User: Here is the target, a DUF2188 domain-containing protein from Actinomycetes: MPESIVLLATPDGWRHSIHTADGGLLCGRLDGVPADGEPEAAQTAVAALLGDLAGGTAVEVTWDPSPDSASWTGRVRPAR

Here is the starting nanobody: EVQLVESGGGLVQPGGSLRLSCAASGFSISDVDYIGWVRRAPGKGEELVARIDPDDGSTSYADSVKGRFTISADISKNTAYLQMNSLRVEDTAVYYCAKIDPPYRPGYDYIFYWGQGTLVTVSS

The two are predicted to dock like this:
Amino acid sequence: MPESIVLLATPDGWRHSIHTADGGLLCGRLDGVPADGEPEAAQTAVAALLGDLAGGTAVEVTWDPSPDSASWTGRVRPAR
Amino acid sequence: EVQLVESGGGLVQPGGSLRLSCAASGFSISDVDYIGWVRRAPGKGEELVARIDPDDGSTSYADSVKGRFTISADISKNTAYLQMNSLRVEDTAVYYCAKIDPPYRPGYDYIFYWGQGTLVTVSS
């Protein structure tokens, strides 16, 4: 079960790091989202990924305001 | 017990070089799928900057460090290294050595074991 995510815009594209409840870390890159794309597109793509990782349980992501327009921190929890 | 101990961090000027070391214990680095380096700057999450397959020596680098960083492994010393050249202010981070497992999914690296980290500060 994913617990949190950081989404980072870089000149080379969008990257994420996902912390899981078992103490693991997943590092990856978002395919199909342009480096200069809107943050909402990256957040939507990551939400789909988080739903897949959660399997069987819908999730909600609460995104904190970005402090620098390049990074977004999300808290992940089961949807009701 | 699996243990990874990083060393070699410090303060360096832009354009400078540093060499990080990762001493592994509790397992042989020749038995893992990959060993690598993850860096973390405050608020930026974790980025896998380099990894090496110690069996065949093949390497992979993040685009942000290609041409500047070189990962290597010395199986006889059970140690991995990261040579960092042409350092930039944006390379400032805590660098963690990590045992990297097979991808959870294609395009993802799964990391469950990492060290305490070594700080690299690139500043004038």

Where do they meet?

Reply: Mostly along the target's strands. With each chain numbered sequentially, the binder's CDR3 pairs backbone to backbone with target L25 and C27 and reaches the helix residues L49 and L53. In the binder's framework, E46 hydrogen-bonds to target S17 and H19, while K44, E47 and D63 form salt bridges with target D68, R15 and R29. All structures and binding outcomes here are predicted rather than measured.

User: What does S28T+I111L do to the binder?

Reply: S28, in CDR1, has no stable contact, while I111 lies against target L25 and pairs with its backbone. The variant is predicted to bind more weakly, with no reliable placement on the target. Leucine may suit strand pairing less than beta-branched isoleucine, though the edits are not separated.

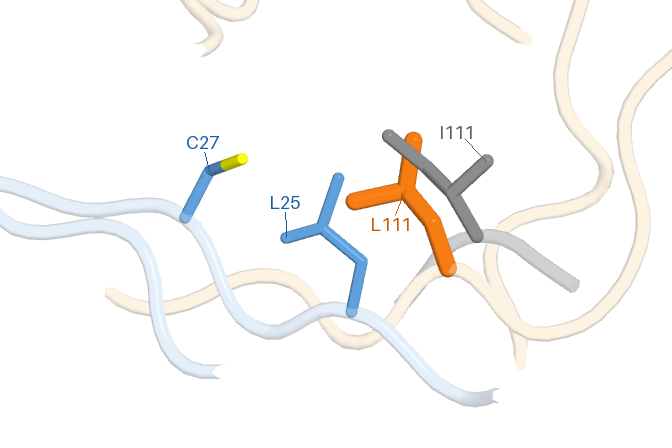
I111L beside target L25 and C27, with the old side chain gray, the new one orange and target residues blue. Here and below, any dashes link polar atoms that lie close in one sampled model; the text counts only contacts that most of the models share.

User: And Y110I+F112S?

Reply: Y110 hydrogen-bonds to target D22 and touches G24 and L26; F112 covers target G23 and G24. Predicted binding is essentially unchanged, so the parent sequence stays. I110 retains target L26 and S112 makes no lasting contact, suggesting that neither ring is essential.

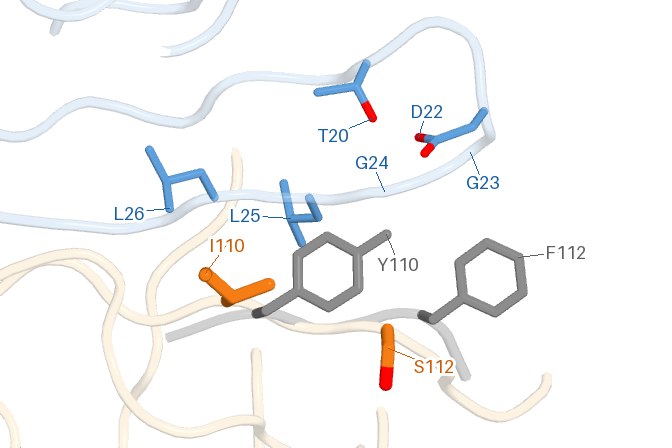
Y110I+F112S near target D22, G23, G24 and L26.

User: How about Y104M+Y108F+F112E?

Reply: Y104 rests on target L26 and L53, Y108 on target H16, G28 and L49, and F112 on target G23 and G24. The combination is predicted to be tolerated, but is not kept. M104 and E112 disengage, while F108 meets target H16, L26, L49 and L53, perhaps compensating by covering the leucines that Y104 leaves.

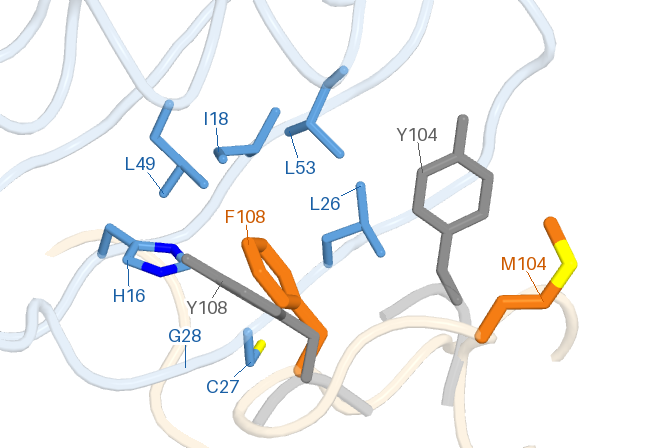
Y104M+Y108F near target H16, L26, L49 and L53.

User: What happens with Y108R+D109E+Y110L?

Reply: Y108 touches target H16, G28 and L49, D109 pairs with the backbone of target C27, and Y110 meets target D22, G24 and L26. Predicted binding is sharply reduced, and no dependable complex emerges. Placing a charge beside the target's leucines while removing two rings may be too costly.

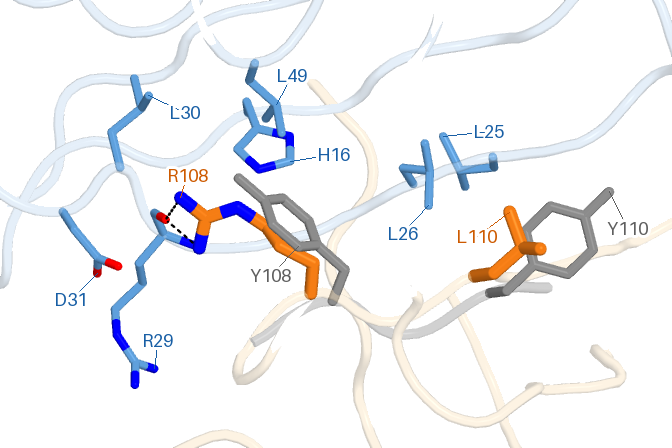
Y108R+Y110L near target H16, L26, R29 and L49.

User: What about Y104F+I111F?

Reply: Y104 contacts target L26 and L53, and I111 pairs with target L25. This variant underperforms in silico, and its position on the target is uncertain. A ring at 111 might crowd the paired strands, but the lost hydroxyl at 104 could also matter.

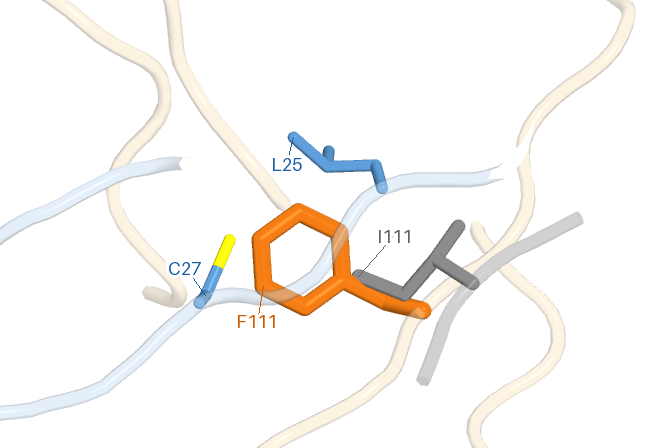
I111F, laid onto the parent sequence's pose, beside target L25 and C27.

User: And P103Y+Y108L?

Reply: P103 has no consistent contact, while Y108 lies on target H16, G28 and L49. The variant is predicted to bind more tightly and becomes the parent sequence. Y103 packs against target L26 and L53, L108 only grazes its surroundings, and binder R105 gains contact with target L49. The new ring plausibly helps by covering hydrophobic surface between strand and helix, although neither edit is tested alone.

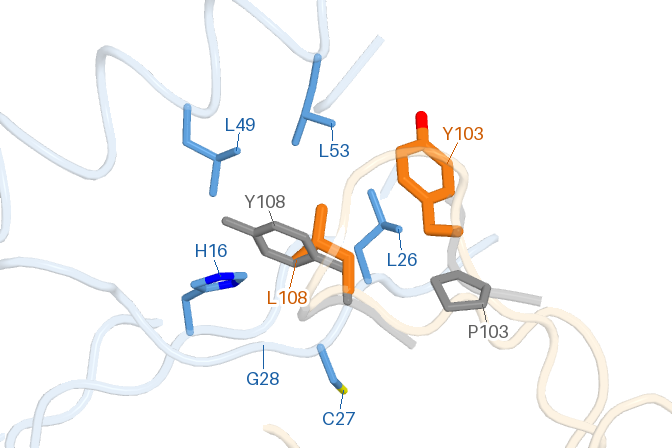
P103Y+Y108L near target H16, L26, L49 and L53.

User: How does S30R+G107Y fare?

Reply: S30, in CDR1, makes no regular contact, and G107 brushes target C27, G28 and R29. The pair is predicted to be severely damaging, leaving no trustworthy pose. Glycine may allow a loop shape that tyrosine cannot adopt, but the contacts do not establish a cause.

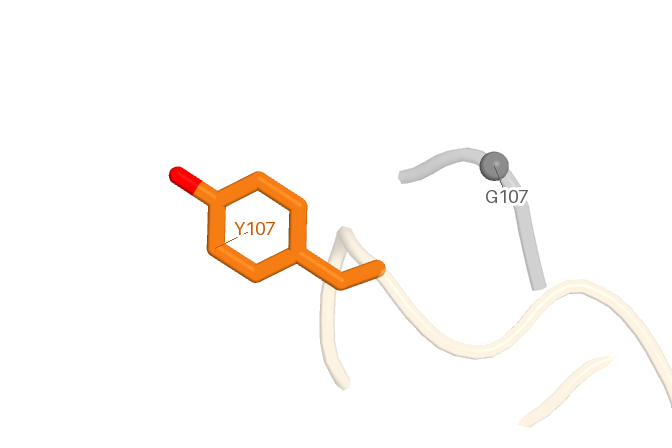
G107Y, laid onto the parent sequence's pose, with no target residue close enough to draw.

User: What does R105Y+L108Y+F112A do?

Reply: R105 touches target L49 and forms a salt bridge with D52. L108 skims target H16, L26, C27, G28 and L53, and F112 touches target G23. Predicted binding is improved, making this the parent sequence.

Y105 lies along target L49, D52 and L53. The restored Y108 hydrogen-bonds to target H16 and packs where leucine only skimmed, while A112 has no stable contact. Binder Y103 also gains a hydrogen bond to the backbone of target L53. Fuller packing probably outweighs the lost salt bridge.

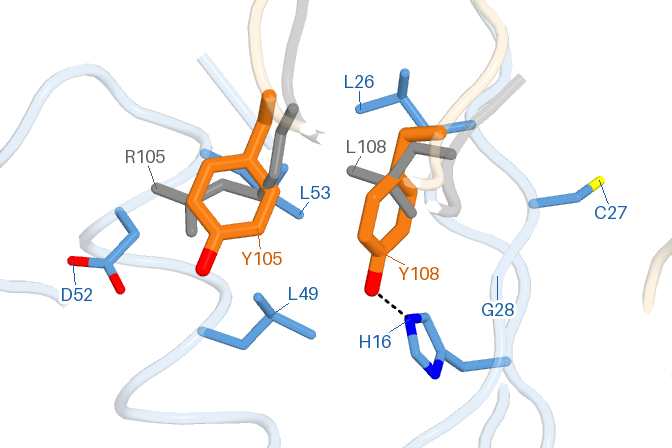
R105Y+L108Y near target H16, L26, L49, D52 and L53.

User: And D109I+Y110I?

Reply: D109 now lightly touches target L25, L26 and C27, while Y110 bonds to target D22 and rests on G24 and L26. The variant is predicted to bind far more weakly, without a reliable pose. Since Y110I is tolerated in an earlier background, suspicion falls on D109I or the combination.

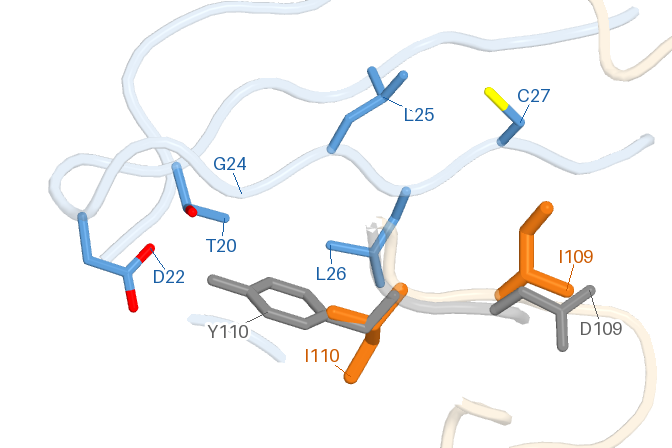
D109I+Y110I near target D22, L25, L26 and C27.

User: What about Y110H+A112D?

Reply: Y110 contacts target D22, G24 and L26, and A112 has no regular partner. Predicted binding is about the same, and the edits are not carried forward. H110 keeps only target L26, while D112 stays unengaged. The hydrogen bond to target D22 again looks dispensable.

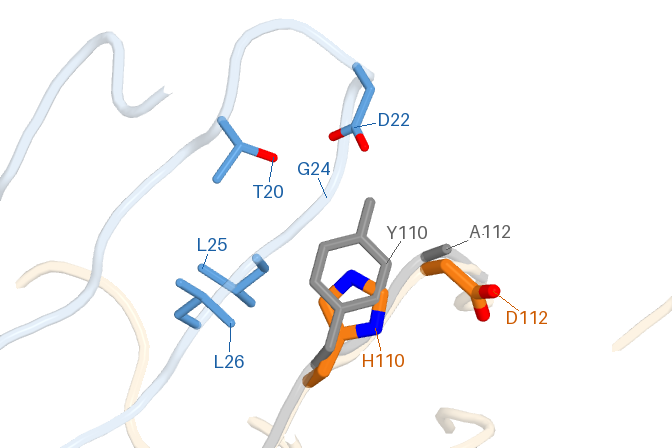
Y110H+A112D near target D22, G24 and L26.

User: What happens with Y105M+Y108R?

Reply: Y105 covers target L49, D52 and L53. Y108 bonds to target H16 and spans L26, C27, G28, L49 and L53. Predicted binding is reduced. M105 retains only target L49; R108 keeps the bond to target H16 and adds one to the R29 backbone, but leaves L26, C27 and L53. The extra polar contact apparently cannot replace the lost packing.

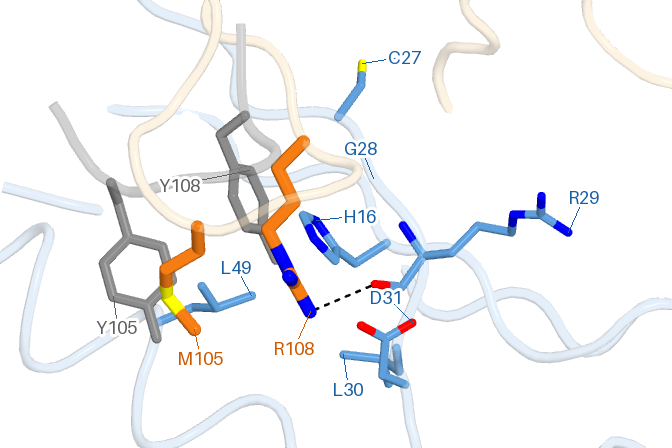
Y105M+Y108R near target H16, G28, R29 and L49.

User: How about Y108L+D109W+Y110Q?

Reply: Y108 bridges target H16 and the nearby leucines, D109 grazes target L25 through C27, and Y110 meets target D22, G24 and L26. These edits are predicted to be tolerated, leaving the parent sequence in place. L108 touches target L49 and L53, Q110 keeps target L26, and W109 pairs with target C27. That pairing uses the backbone, which may explain how such a different side chain fits, though not why other replacements accompany losses.

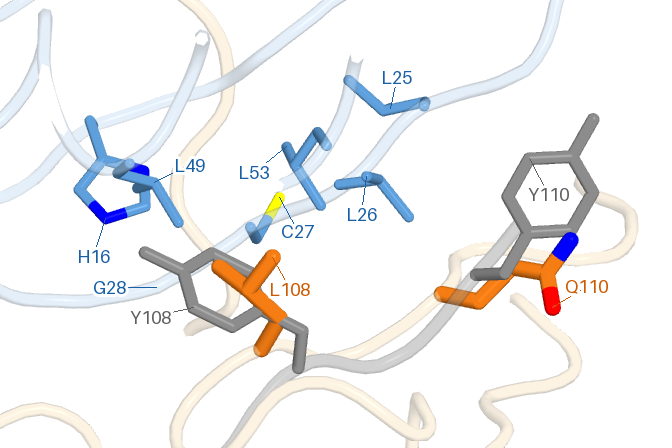
Y108L+Y110Q near target H16, L26, L49 and L53.

User: And Y108L+I111L?

Reply: Y108 bonds to target H16 amid L26, L49 and L53, and I111 pairs with target L25. The variant underperforms badly in silico and cannot be placed with confidence. Leucine at 108 is accommodated elsewhere, whereas both variants carrying I111L lose ground, so that edit is the likelier cause.

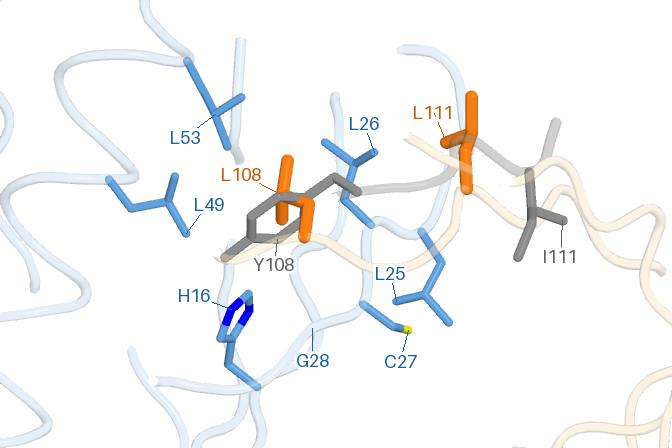
Y108L+I111L near target H16, L25, C27 and L53.

User: What does Y105A+Y110H do?

Reply: Y105 rests on target L49, D52 and L53, and Y110 contacts target D22, G24 and L26. The pair is predicted to be advantageous and enters the parent sequence.

A105 merely brushes target L53, and H110 keeps target L26. Binder Y104 takes over from Y103 on target L26, and Y108 reaches target I18. Since Y110H is neutral alongside A112D, the smaller residue at 105 may be letting the loop resettle, though the contacts alone do not explain the gain.

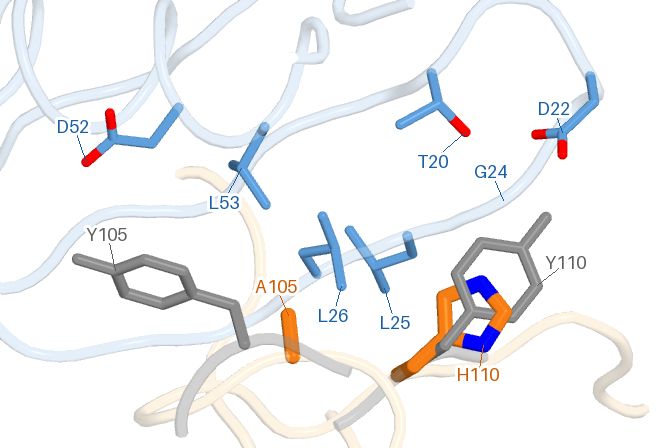
Y105A+Y110H near target D22, L26, D52 and L53.

User: How does Y104F+D109G fare?

Reply: Y104 lies against target L26, and D109 pairs with target C27. Predicted binding is greatly reduced, with no convincing arrangement of the complex. Glycine could loosen the paired strand, but Y104F also appears in an earlier losing variant, so either edit may contribute.

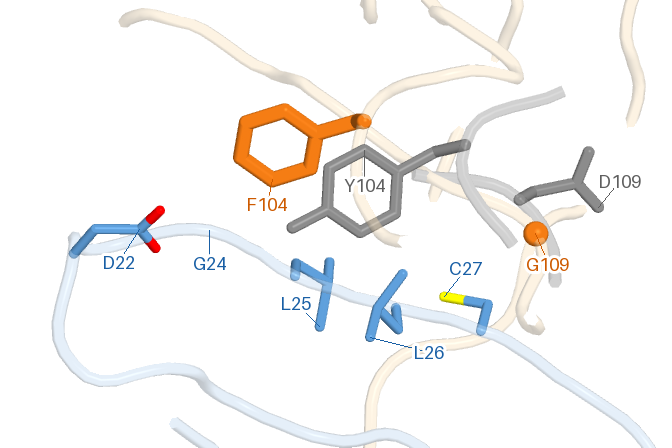
Y104F+D109G, laid onto the parent sequence's pose, near target L25, L26 and C27.

User: What about Y104R+Y108F?

Reply: Y104 touches target L26, while Y108 bonds to target H16 and packs against I18, L26, G28 and L53. The variant is predicted to bind much more weakly, and its pose is unresolved. Phenylalanine at 108 is tolerated earlier, which points toward arginine sitting poorly beside target L26, although the bond to H16 may matter more in this background.

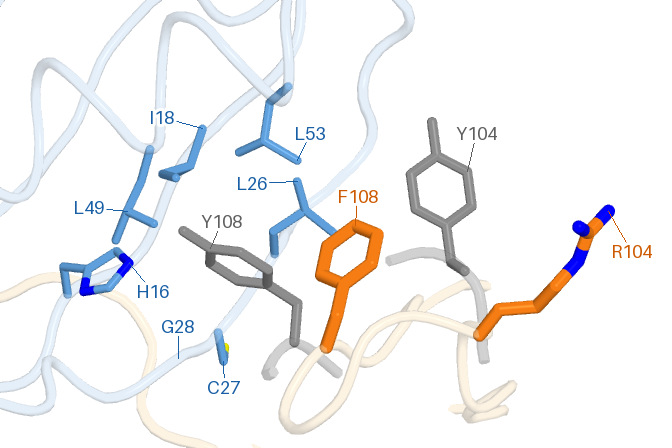
Y104R+Y108F near target H16, I18, L26 and L53.

User: Which design comes out best, and what does this target want?

Reply: The best carries P103Y+R105A+Y110H+F112A relative to the start. It is predicted to bind far more tightly than the start, with moderate confidence in the modelled interface.

Its sequence is: EVQLVESGGGLVQPGGSLRLSCAASGFSISDVDYIGWVRRAPGKGEELVARIDPDDGSTSYADSVKGRFTISADISKNTAYLQMNSLRVEDTAVYYCAKIDPYYAPGYDHIAYWGQGTLVTVSS

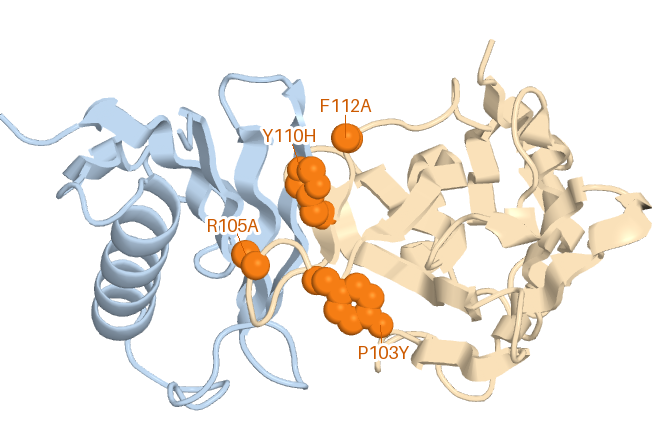
The whole final complex, with the target pale blue, the binder pale orange and side chains that differ from the start as orange spheres.

The predictions favor a CDR3 that pairs with target C27 and L25 through binder positions 109 and 111. Isoleucine is the safest choice at 111, as every variant replacing it loses ground. Aspartate serves at 109 and tryptophan is tolerated, while glutamate, isoleucine and glycine appear only in losing combinations.

Around target L26 and L53, they favor uncharged rings: tyrosine at binder 108, which also bonds to target H16, and tyrosine at 104. Tyrosine at 103 accompanies a gain but is not a main contact in the best design. Position 105 can be small, 110 can reach target L26 with histidine, and 112 needs no large side chain.

The framework contacts, untested by edits, complete the interface: binder K44 and E47 pair with target D68 and R15, E46 bonds to target S17 and H19, and W114 covers target L25. Although no edit is tested alone, the predictions favor avoiding arginine at binder 104 or 108, phenylalanine at 104, and possibly bulk at G107.